Designing a minibinder against probable N-acetyltransferase 14

The site on probable N-acetyltransferase 14 poses a problem of mixed chemistry. Arginines and acidic residues lie among aromatic rings, small nonpolar side chains and an exposed strand edge, so a partner must accommodate charges of both signs while fitting an uneven surface. The starting binder is an 86-residue protein of helices and strands. All structures and binding outcomes here are computer predictions, not measurements.

Target sequence: MEVLAEVHHRDGYPVNWPDRPADWLSSGARLGAWVAEFDGRVAGHVALYAAGEGDVAPTRWPEGPTAVVSRLFVAPWARGHRLGALLIGRADAEARRRGLHPVLDVVATDTAAAALYERLGWRLLATVEQRWGPEQTVTMHCYAAPR

Starting binder: HLTIEDRFDLIFDFLASQDLRAVISVDNDRVRILVFDRDDDGSDSRSALFVLVFPSEDAFERFFRENSGDDPEEQARFLREYLGLQ

Predicted starting complex, target first:
């Protein structure tokens, strides 16, 4: 029961449209959030969310309902103490308790995070390209927790 | 005629003018457009102010063509109204 802070629900799209050719949805509900403490200080955090329409990784897991792990962070001063694995394990346990399979996205250049997930047995589901500007493309990896 | 890439570029340009930014992806033909505040790094869909999802590239192109034709200024005007922006 360690919660860093509740992120405000997004002020979604409030207008009614007579036709909705595009899906105008808020993100999925937050299922849980946890902090890790080390030496009496907050050293990291993670959150778990229900899958939303904006999430790609859930679309790549065909075997059942998913939850999205997000906002994983371990402070640089606290690295080397397996806090990332601890945080992921807590989110994983909560997802499984709810009957949801954990998935996530990570920017491909975040090799430390990818190495952590792979070391924990997470499987690469897909690699997708995102455009972040007219001439800016970012590669994202989608991972799923082990069965 | 505006290509899908032209329309994406126009979306990026318009949103930048509104102190917003977009992340656009095409995955299994589905087009997702996540719109963030300019100061958001855009790495987490949970922070998006708006999420637009089109079931196909064709659906995306028809939507903008039907509502704004091939005129860049009309696309910007339409998107401003559609998102409820000033």
């Amino acid at each position: 029961m360690e919660v860093l802070a509740e992120v405000h629900h997004r002020d979604g799209y409030p207008v009614n449209w007579p036709d909705r050719p595009a899906d105008w949805l808020s993100s999925g509900a937050r299922l849980g959030a946890w902090v890790a403490e080390f030496d009496g200080r907050v050293a990291g955090h993670v959150a778990l969310y229900a899958a939303g329409e904006g999430d790609v990784a859930p679309t790549r897991w065909p075997e059942g309902p998913t939850a999205v792990v997000s906002r994983l962070f371990v402070a640089p001063w606290a690295r080397g103490h397996r806090l990332g694995a601890l945080l992921i394990g807590r989110a994983d346990a909560e997802a499984r308790r709810r009957g949801l399979h954990p998935v996530l996205d990570v920017v491909a250049t975040d090799t430390a995070a990818a190495a952590l997930y792979e070391r924990l047995g997470w499987r690469l589901l897909a690699t997708v390209e995102q455009r972040w500007g007219p001439e800016q493309t970012v590669t994202m990896h989608c991972y799923a927790a082990p069965r | 005629h505006l290509t899908i890439e032209d329309r994406f570029d126009l979306i990026f340009d318009f949103l930048a003018s509104q102190d917003l930014r977009a992340v656009i992806s095409v995955d299994n033909d589905r087009v997702r457009i996540l719109v963030f505040d300019r100061d958001d790094d855009g790495s987490d869909s949970r922070s998006a102010l708006f999420v637009l999802v089109f079931p196909s590239e064709d659906a995306f192109e028809r939507f903008f063509r039907e509502n704004s034709g091939d005129d860049p200024e009309e696309q910007a005007r339409f998107l401003r109204e559609y998102l409820g922006l000033q």

Each round alters the template, meaning the best design so far, and is compared with it. Changed residues always belong to the binder, and target residues are marked as such.

Round 1. The change is arginine in place of Pro55, a loop residue with no steady target contact. Predicted affinity is essentially unchanged, and the template stays. The arginine only grazes target Pro21, while binder Val51 picks up packing on target Leu25. The long side chain apparently finds little to use here.

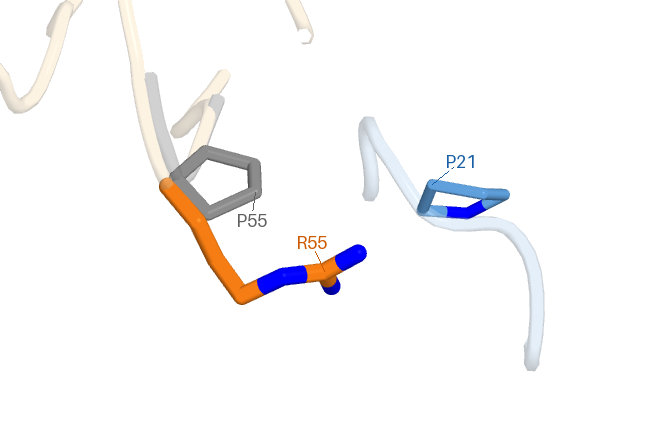
Arginine in place of Pro55 near target Pro21, with the old side chain gray, the new one orange and target residues blue. Throughout, dashed lines are the polar contacts of just the one model drawn; the text follows the consensus of the predictions, so the two can differ.

Round 2. Tyrosine goes in place of Ile24, which lies in the first strand and forms a backbone-to-backbone hydrogen bond with target Arg131. The variant underperforms in silico and is dropped. It has no reliable modelled pose. Since tyrosine could make the same backbone bond, the ring may instead disturb the strand, whose extended shape suits a β-branched residue like isoleucine.

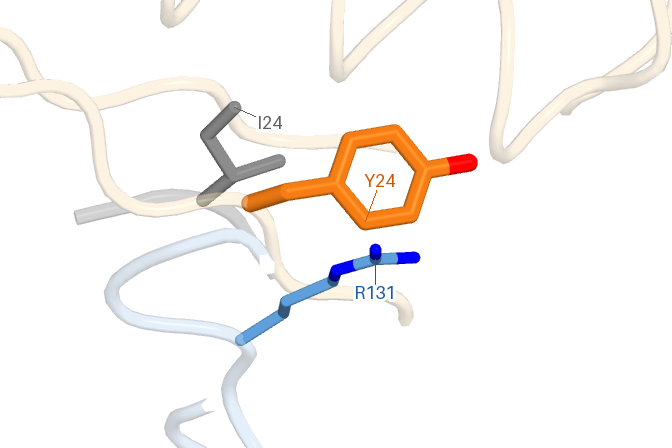
Tyrosine in place of Ile24, with target Arg131.

Round 3. Threonine in place of Ser25 is paired with aspartate in place of Ser47. The first-strand Ser25 packs on target Gln130, and the loop residue Ser47 brushes target Arg71. Predicted affinity is much higher, and this design becomes the template. Thr25 keeps the packing and adds a hydrogen bond to target Gln130, while Asp47 forms a salt bridge with target Arg71. Threonine suits a strand and a carboxylate complements arginine, so either change or both could be responsible.

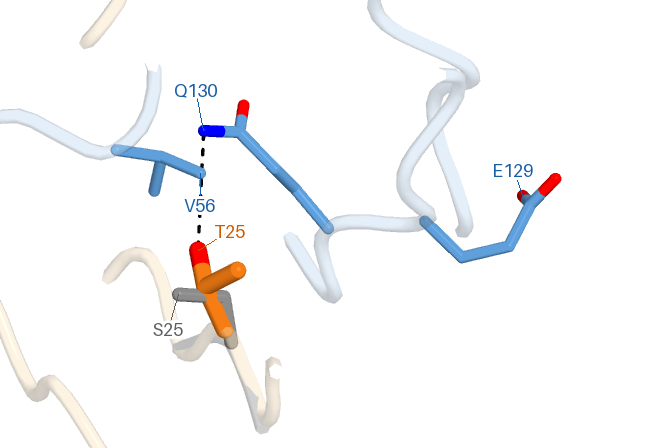
Threonine in place of Ser25, with target Val56, Glu129 and Gln130.

Round 4. The third strand receives histidine in place of Phe50, which in this template only skims target Arg20. The change is predicted to improve binding and is carried forward. His50 has no steady target contact, and binder Val53 loses its packing on target Leu25. The contacts do not explain the gain.

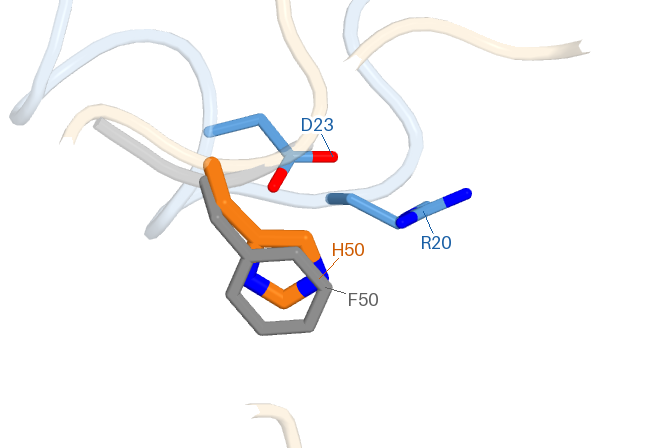
Histidine in place of Phe50, with target Arg20 and Asp23.

Round 5. This round puts tryptophan in place of Phe12, isoleucine in place of Val23, glycine in place of Asp27 and valine in place of Leu49. From the first helix, Phe12 packs along target Arg131, Trp132, Gly133 and Pro134. In the first strand, Val23 rests on target Gln130 and Trp132, and Asp27 pairs with target Arg60 and packs on target Val128. Leu49 grazes target Asp23. The set is predicted to destabilize the complex greatly and is discarded. Trp12 and Ile23 keep the old partners, but Gly27 gives up the salt bridge and Val49 has no steady contact. Binder Asp9 also loses its bridge to target Arg131. Lost charge pairing is a plausible cause, although no change is isolated.

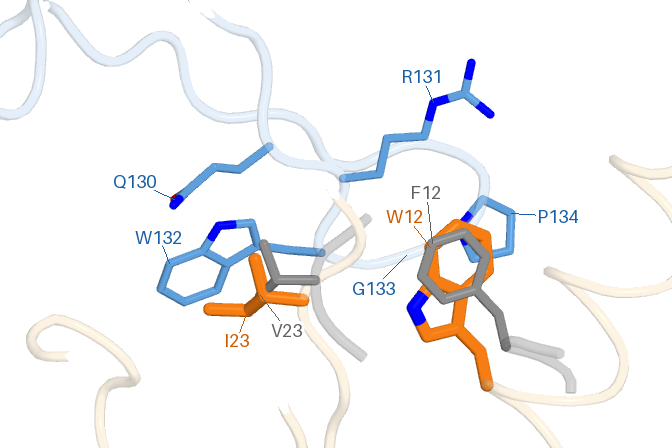
Tryptophan in place of Phe12 and isoleucine in place of Val23, with target residues Gln130 through Pro134.

Round 6. The changes are isoleucine in place of Leu34 and aspartate in place of Ser45. Leu34, in the second strand, lightly touches target Gly54, and the loop residue Ser45 hydrogen-bonds to target Asp55. The pair comes out far behind in the prediction and is not kept. No dependable pose emerges. Repulsion between Asp45 and target Asp55 is a reasonable guess, but Ile34 may also contribute.

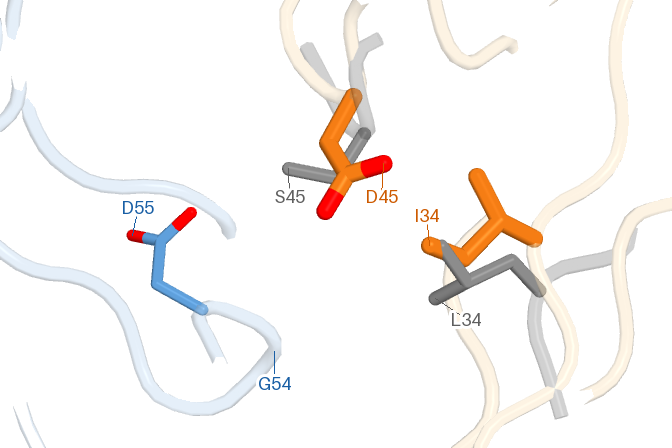
Aspartate in place of Ser45 and isoleucine in place of Leu34, with target Gly54 and Asp55.

Round 7. Arginine in place of Phe12 accompanies tyrosine in place of Ala22. Phe12 covers target Arg131 through Pro134, while the first-strand Ala22 just reaches target Arg131 and Trp132. Predicted affinity is much lower, so the template stands. The variant's placement is uncertain. Arg12 would bring positive charge near target Arg131, and Tyr22 may be too bulky for its position.

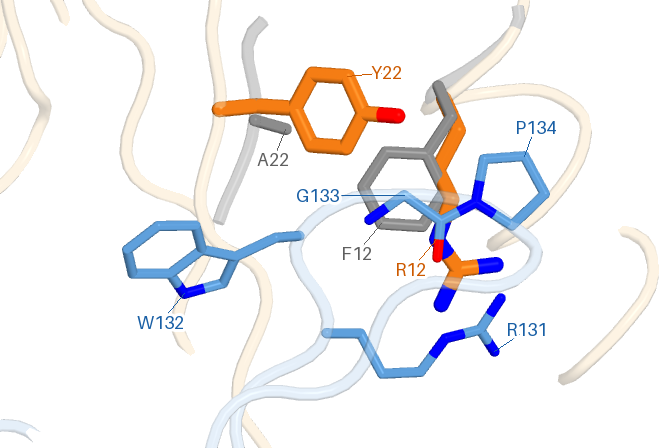
Arginine in place of Phe12 and tyrosine in place of Ala22, overlaid on the template's pose, with target Arg131 through Pro134.

Round 8. Glycine goes in place of Val26, a first-strand residue that brushes target Glu129, and glutamate in place of Asp47, the salt-bridge partner of target Arg71. The variant underperforms by a wide margin in silico and is set aside. Both positions keep their contacts, and binder Asp27 gains a hydrogen bond to target Thr59, but binder Asp9 loses its bridge to target Arg131. Glycine may loosen the strand, though a cost from the longer glutamate cannot be excluded.

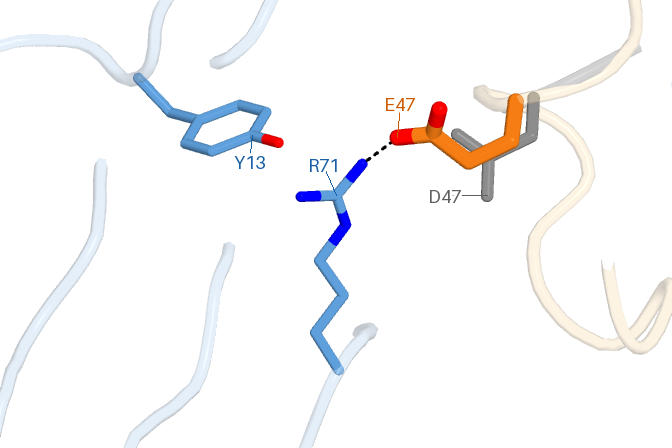
Glutamate in place of Asp47, with target Tyr13 and Arg71.

Round 9. The first strand takes methionine in place of Arg21 and asparagine in place of Asp27. Arg21 grazes target Trp132, and Asp27 bridges to target Arg60 and packs on target Val128. Together they are predicted to impair binding severely, and neither is kept. Met21 packs on target Trp132, while Asn27 packs on target Val56 and hydrogen-bonds to target Thr59 and Arg60. As in round 5, the loss coincides with removing the charge at position 27, which suggests that neutral hydrogen bonds are a poor substitute. Met21 remains another possible cause.

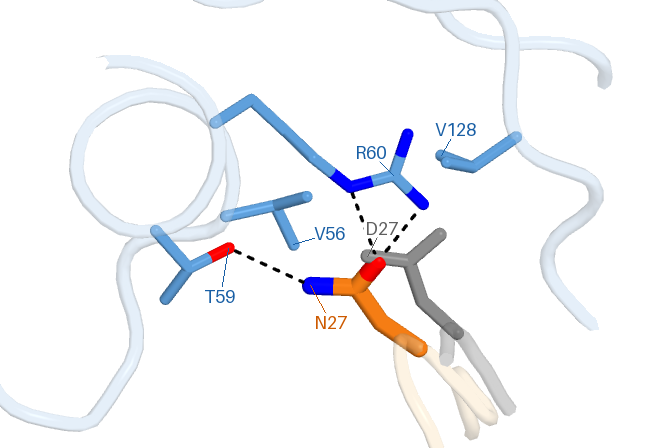
Asparagine in place of Asp27, with target Val56, Thr59, Arg60 and Val128.

Round 10. The only change is leucine in place of Phe12, whose ring lies against target Arg131 through Pro134. Predicted affinity is lower, and phenylalanine stays. Leu12 still packs on target Arg131, Trp132 and Gly133 but no longer reaches Pro134. A flat aromatic ring probably covers this stretch better than a shorter, branched side chain.

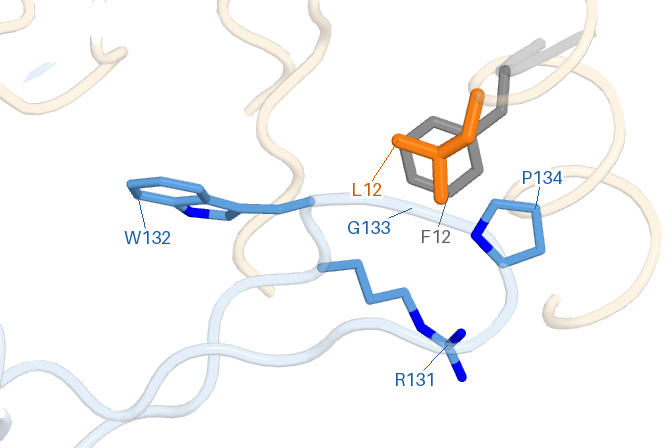
Leucine in place of Phe12, with target Arg131 through Pro134.

Round 11. Glutamate in place of Arg32 is combined with alanine in place of Ser45. From the second strand, Arg32 hydrogen-bonds to the backbone of target Glu53 and packs on target Gly54 and Val56, while Ser45 bonds to target Asp55. The variant comes out behind in the prediction and is dropped. Both new residues pack only on target Gly54, and binder Asp44 loses its bridge to target Arg71. Reversing a charge beside this acidic loop is the likelier cause, though it is not tested alone.

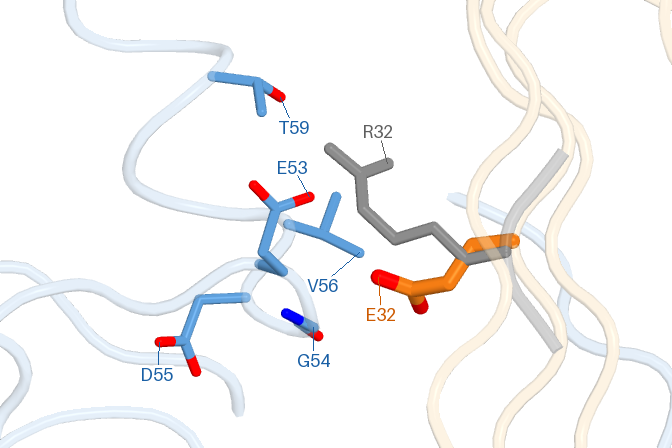
Glutamate in place of Arg32, with target Glu53 through Val56 and Thr59.

Round 12. This round puts serine in place of Glu5, tyrosine in place of Phe12, glutamate in place of Arg30 and alanine in place of Val53. In the first helix, Glu5 bridges to target Arg131 and Phe12 covers target Arg131 through Pro134. Arg30 has no steady contact, and Val53 packs on target Glu53. The combination is predicted to destabilize the complex markedly and is discarded. Tyr12 gains a hydrogen bond to the backbone of target Arg131 but leaves target Trp132. Ser5 forfeits the salt bridge, Ala53 loses its packing, and Glu30 merely brushes target Thr59. These losses may add up.

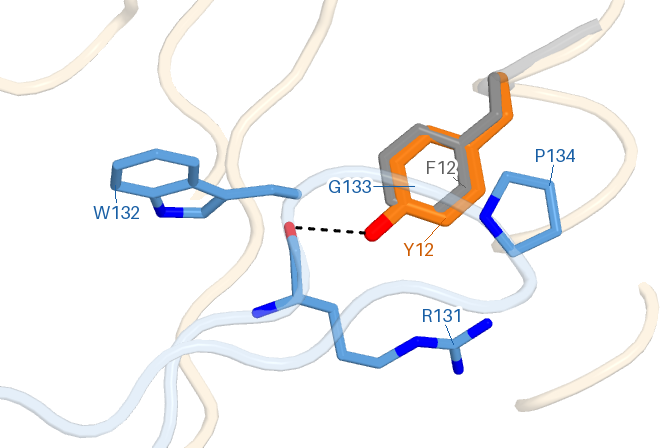
Tyrosine in place of Phe12, with target Arg131 through Pro134.

Round 13. Leucine goes in place of Ala22, which makes glancing contact with target Arg131 and Trp132. The change is predicted to impair binding and is not retained. Leu22 touches the same residues just as lightly, so its contacts offer no explanation. With round 7, the result hints that larger side chains fit this strand position poorly.

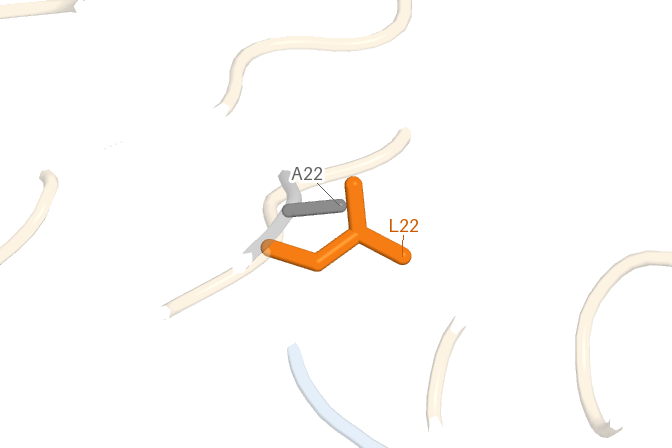
Leucine in place of Ala22, with no target residue near enough to draw.

Round 14. A loop receives isoleucine in place of Asp41, which grazes target Trp132. The variant strongly outperforms the template in silico and replaces it. Ile41 itself still only grazes that tryptophan. However, binder Ser43 now packs on target Trp132, Ser45 packs on target Gly54, and His50 hydrogen-bonds to target Asp23, while binder Asp44 loses its bridge to target Arg71. The benefit appears indirect, perhaps because removing a charge lets this acidic binder loop settle differently.

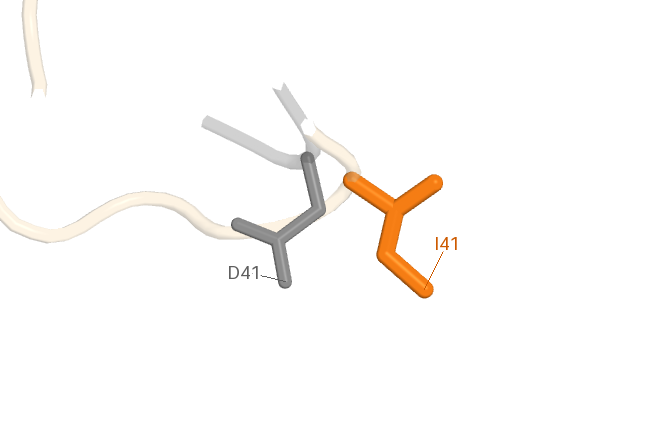
Isoleucine in place of Asp41, with no target residue within drawing distance.

Round 15. The changes are glutamate in place of Phe8, asparagine in place of Arg32, phenylalanine in place of Ser43 and tryptophan in place of Ser45. Phe8, in the first helix, skims target Arg131, and Arg32 bonds to the backbone of target Glu53 and Asp55. Ser43 rests on target Trp132, and Ser45 contacts target Gly54 and Asp55. The design underperforms in silico, so the template holds. Phe43 extends to target Val107 and Met140, and Trp45 to target Gly28 and Gly52. Glu8 bridges to target Arg131, but binder Glu5 loses its own bridge, and Asn32 hardly reaches the acidic loop. The broader packing may fail to repay the loss of Arg32.

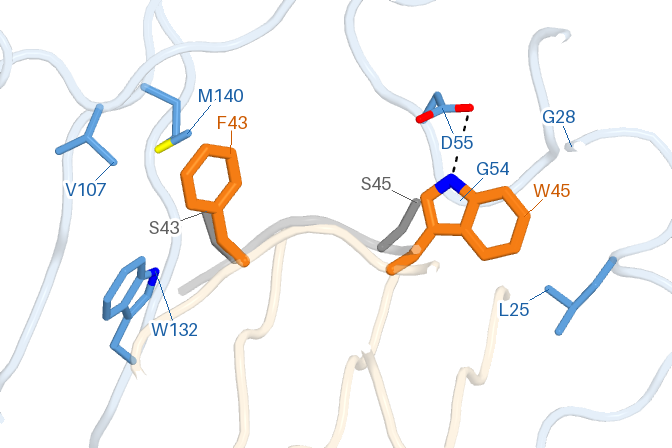
Tryptophan in place of Ser45 and phenylalanine in place of Ser43, with target residues including Gly54, Asp55, Val107, Trp132 and Met140.

Round 16. Proline goes in place of Ser45, which packs on target Gly54 and hydrogen-bonds to target Asp55. Predicted affinity is about the same, and the template is unchanged. Pro45 keeps the packing without the hydrogen bond. That bond therefore seems dispensable, unless a stiffer loop compensates for it.

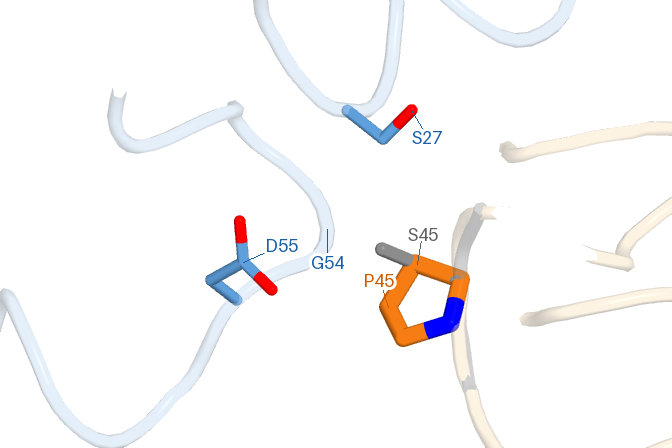
Proline in place of Ser45, with target Ser27, Gly54 and Asp55.

Round 17. The change is phenylalanine in place of Arg46, a loop residue that packs on target Tyr49 and bridges to target Asp55. It is predicted to destabilize the complex and is dropped. Phe46 retains the tyrosine contact, but the salt bridge disappears and the binder shifts. Binder Arg21 gains hydrogen bonds to target Trp132 and Gln136, while binder Arg32 loses its bond to the backbone of target Asp55. The positive charge at position 46 probably helps anchor the binder at the acidic loop.

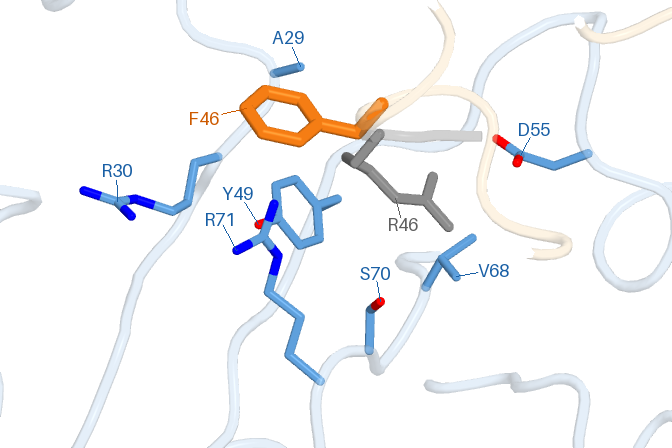
Phenylalanine in place of Arg46, with target residues including Tyr49, Asp55 and Arg71.

Round 18. This round puts glutamine in place of Asn28, asparagine in place of Asp39, proline in place of Ser45 and isoleucine in place of Val51. In the loops, Asn28 brushes target Arg60, Asp39 has no steady contact, and Ser45 contacts target Gly54 and Asp55. The third-strand Val51 makes a backbone hydrogen bond to target Asp23 and packs on target Ser26. The set comes out ahead in the prediction and becomes the template. Gln28 packs on target Arg60, Pro45 and Ile51 keep only the packing, and Asn39 still lacks a partner. Binder Ser43 gains a hydrogen bond to target Gln130. Because proline alone is neutral in round 16, the gain probably involves the other changes.

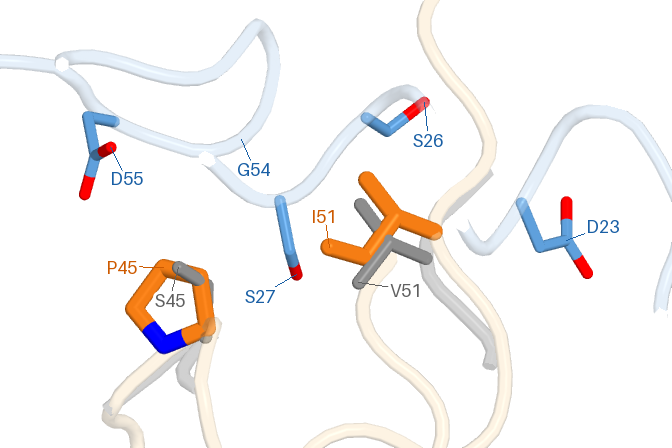
Isoleucine in place of Val51 and proline in place of Ser45, with target Asp23, Ser26, Ser27, Gly54 and Asp55.

Round 19. The first helix takes glutamate in place of Asp13, which lightly touches target Pro134. The variant comes out level in the prediction, and the template stays. The pose shifts, and Glu13 has no steady contact. The original touch apparently contributes little.

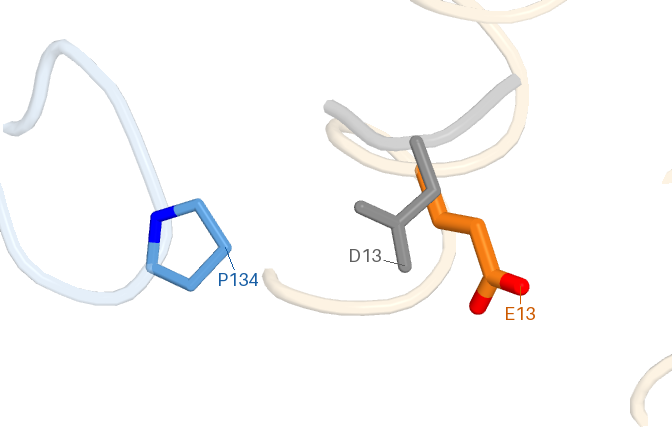
Glutamate in place of Asp13, with target Pro134.

The best design is the one from round 18. It carries Thr25, Gln28, Asn39, Ile41, Pro45, Asp47, His50 and Ile51, has a confidently modelled interface, and far outperforms the starting binder in silico.

Final binder: HLTIEDRFDLIFDFLASQDLRAVITVDQDRVRILVFDRNDIGSDPRDALHILVFPSEDAFERFFRENSGDDPEEQARFLREYLGLQ

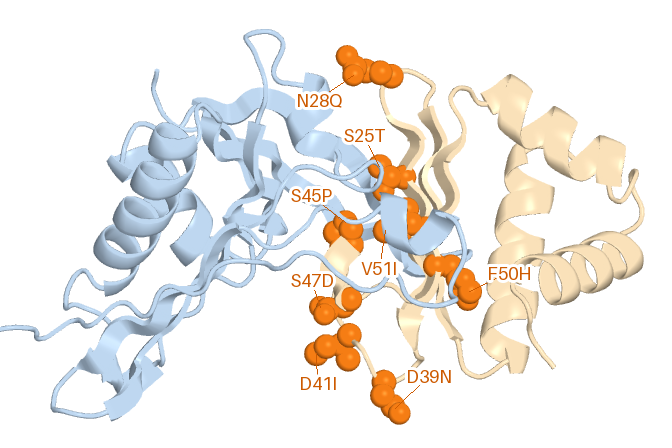
The final complex, with the target pale blue, the binder pale orange and side chains that differ from the start shown as orange spheres.

Along target Gln130 through Pro134, the predictions favor phenylalanine at binder position 12, supported by packing from Phe8 and Val23 and by the backbone bond of Ile24. Charges should complement their surroundings. Binder Glu5, Asp27 and Asp47 face target Arg131, Arg60 and Arg71, respectively, while binder Arg32 and Arg46 hold the acidic target loop from Glu53 to Asp55. Of these charged positions, only 46 is tested alone, so the case for the others is less direct.

The predictions also favor isoleucine over aspartate at binder position 41 and histidine over phenylalanine at 50, apparently for indirect reasons. Position 45 accepts serine or proline. They disfavor extra bulk at positions 22 and 24 and leucine at 12. On the evidence of combined changes, it also seems best to avoid glycine in the first strand, acidic side chains facing the acidic loop, and trading a salt bridge for neutral contacts.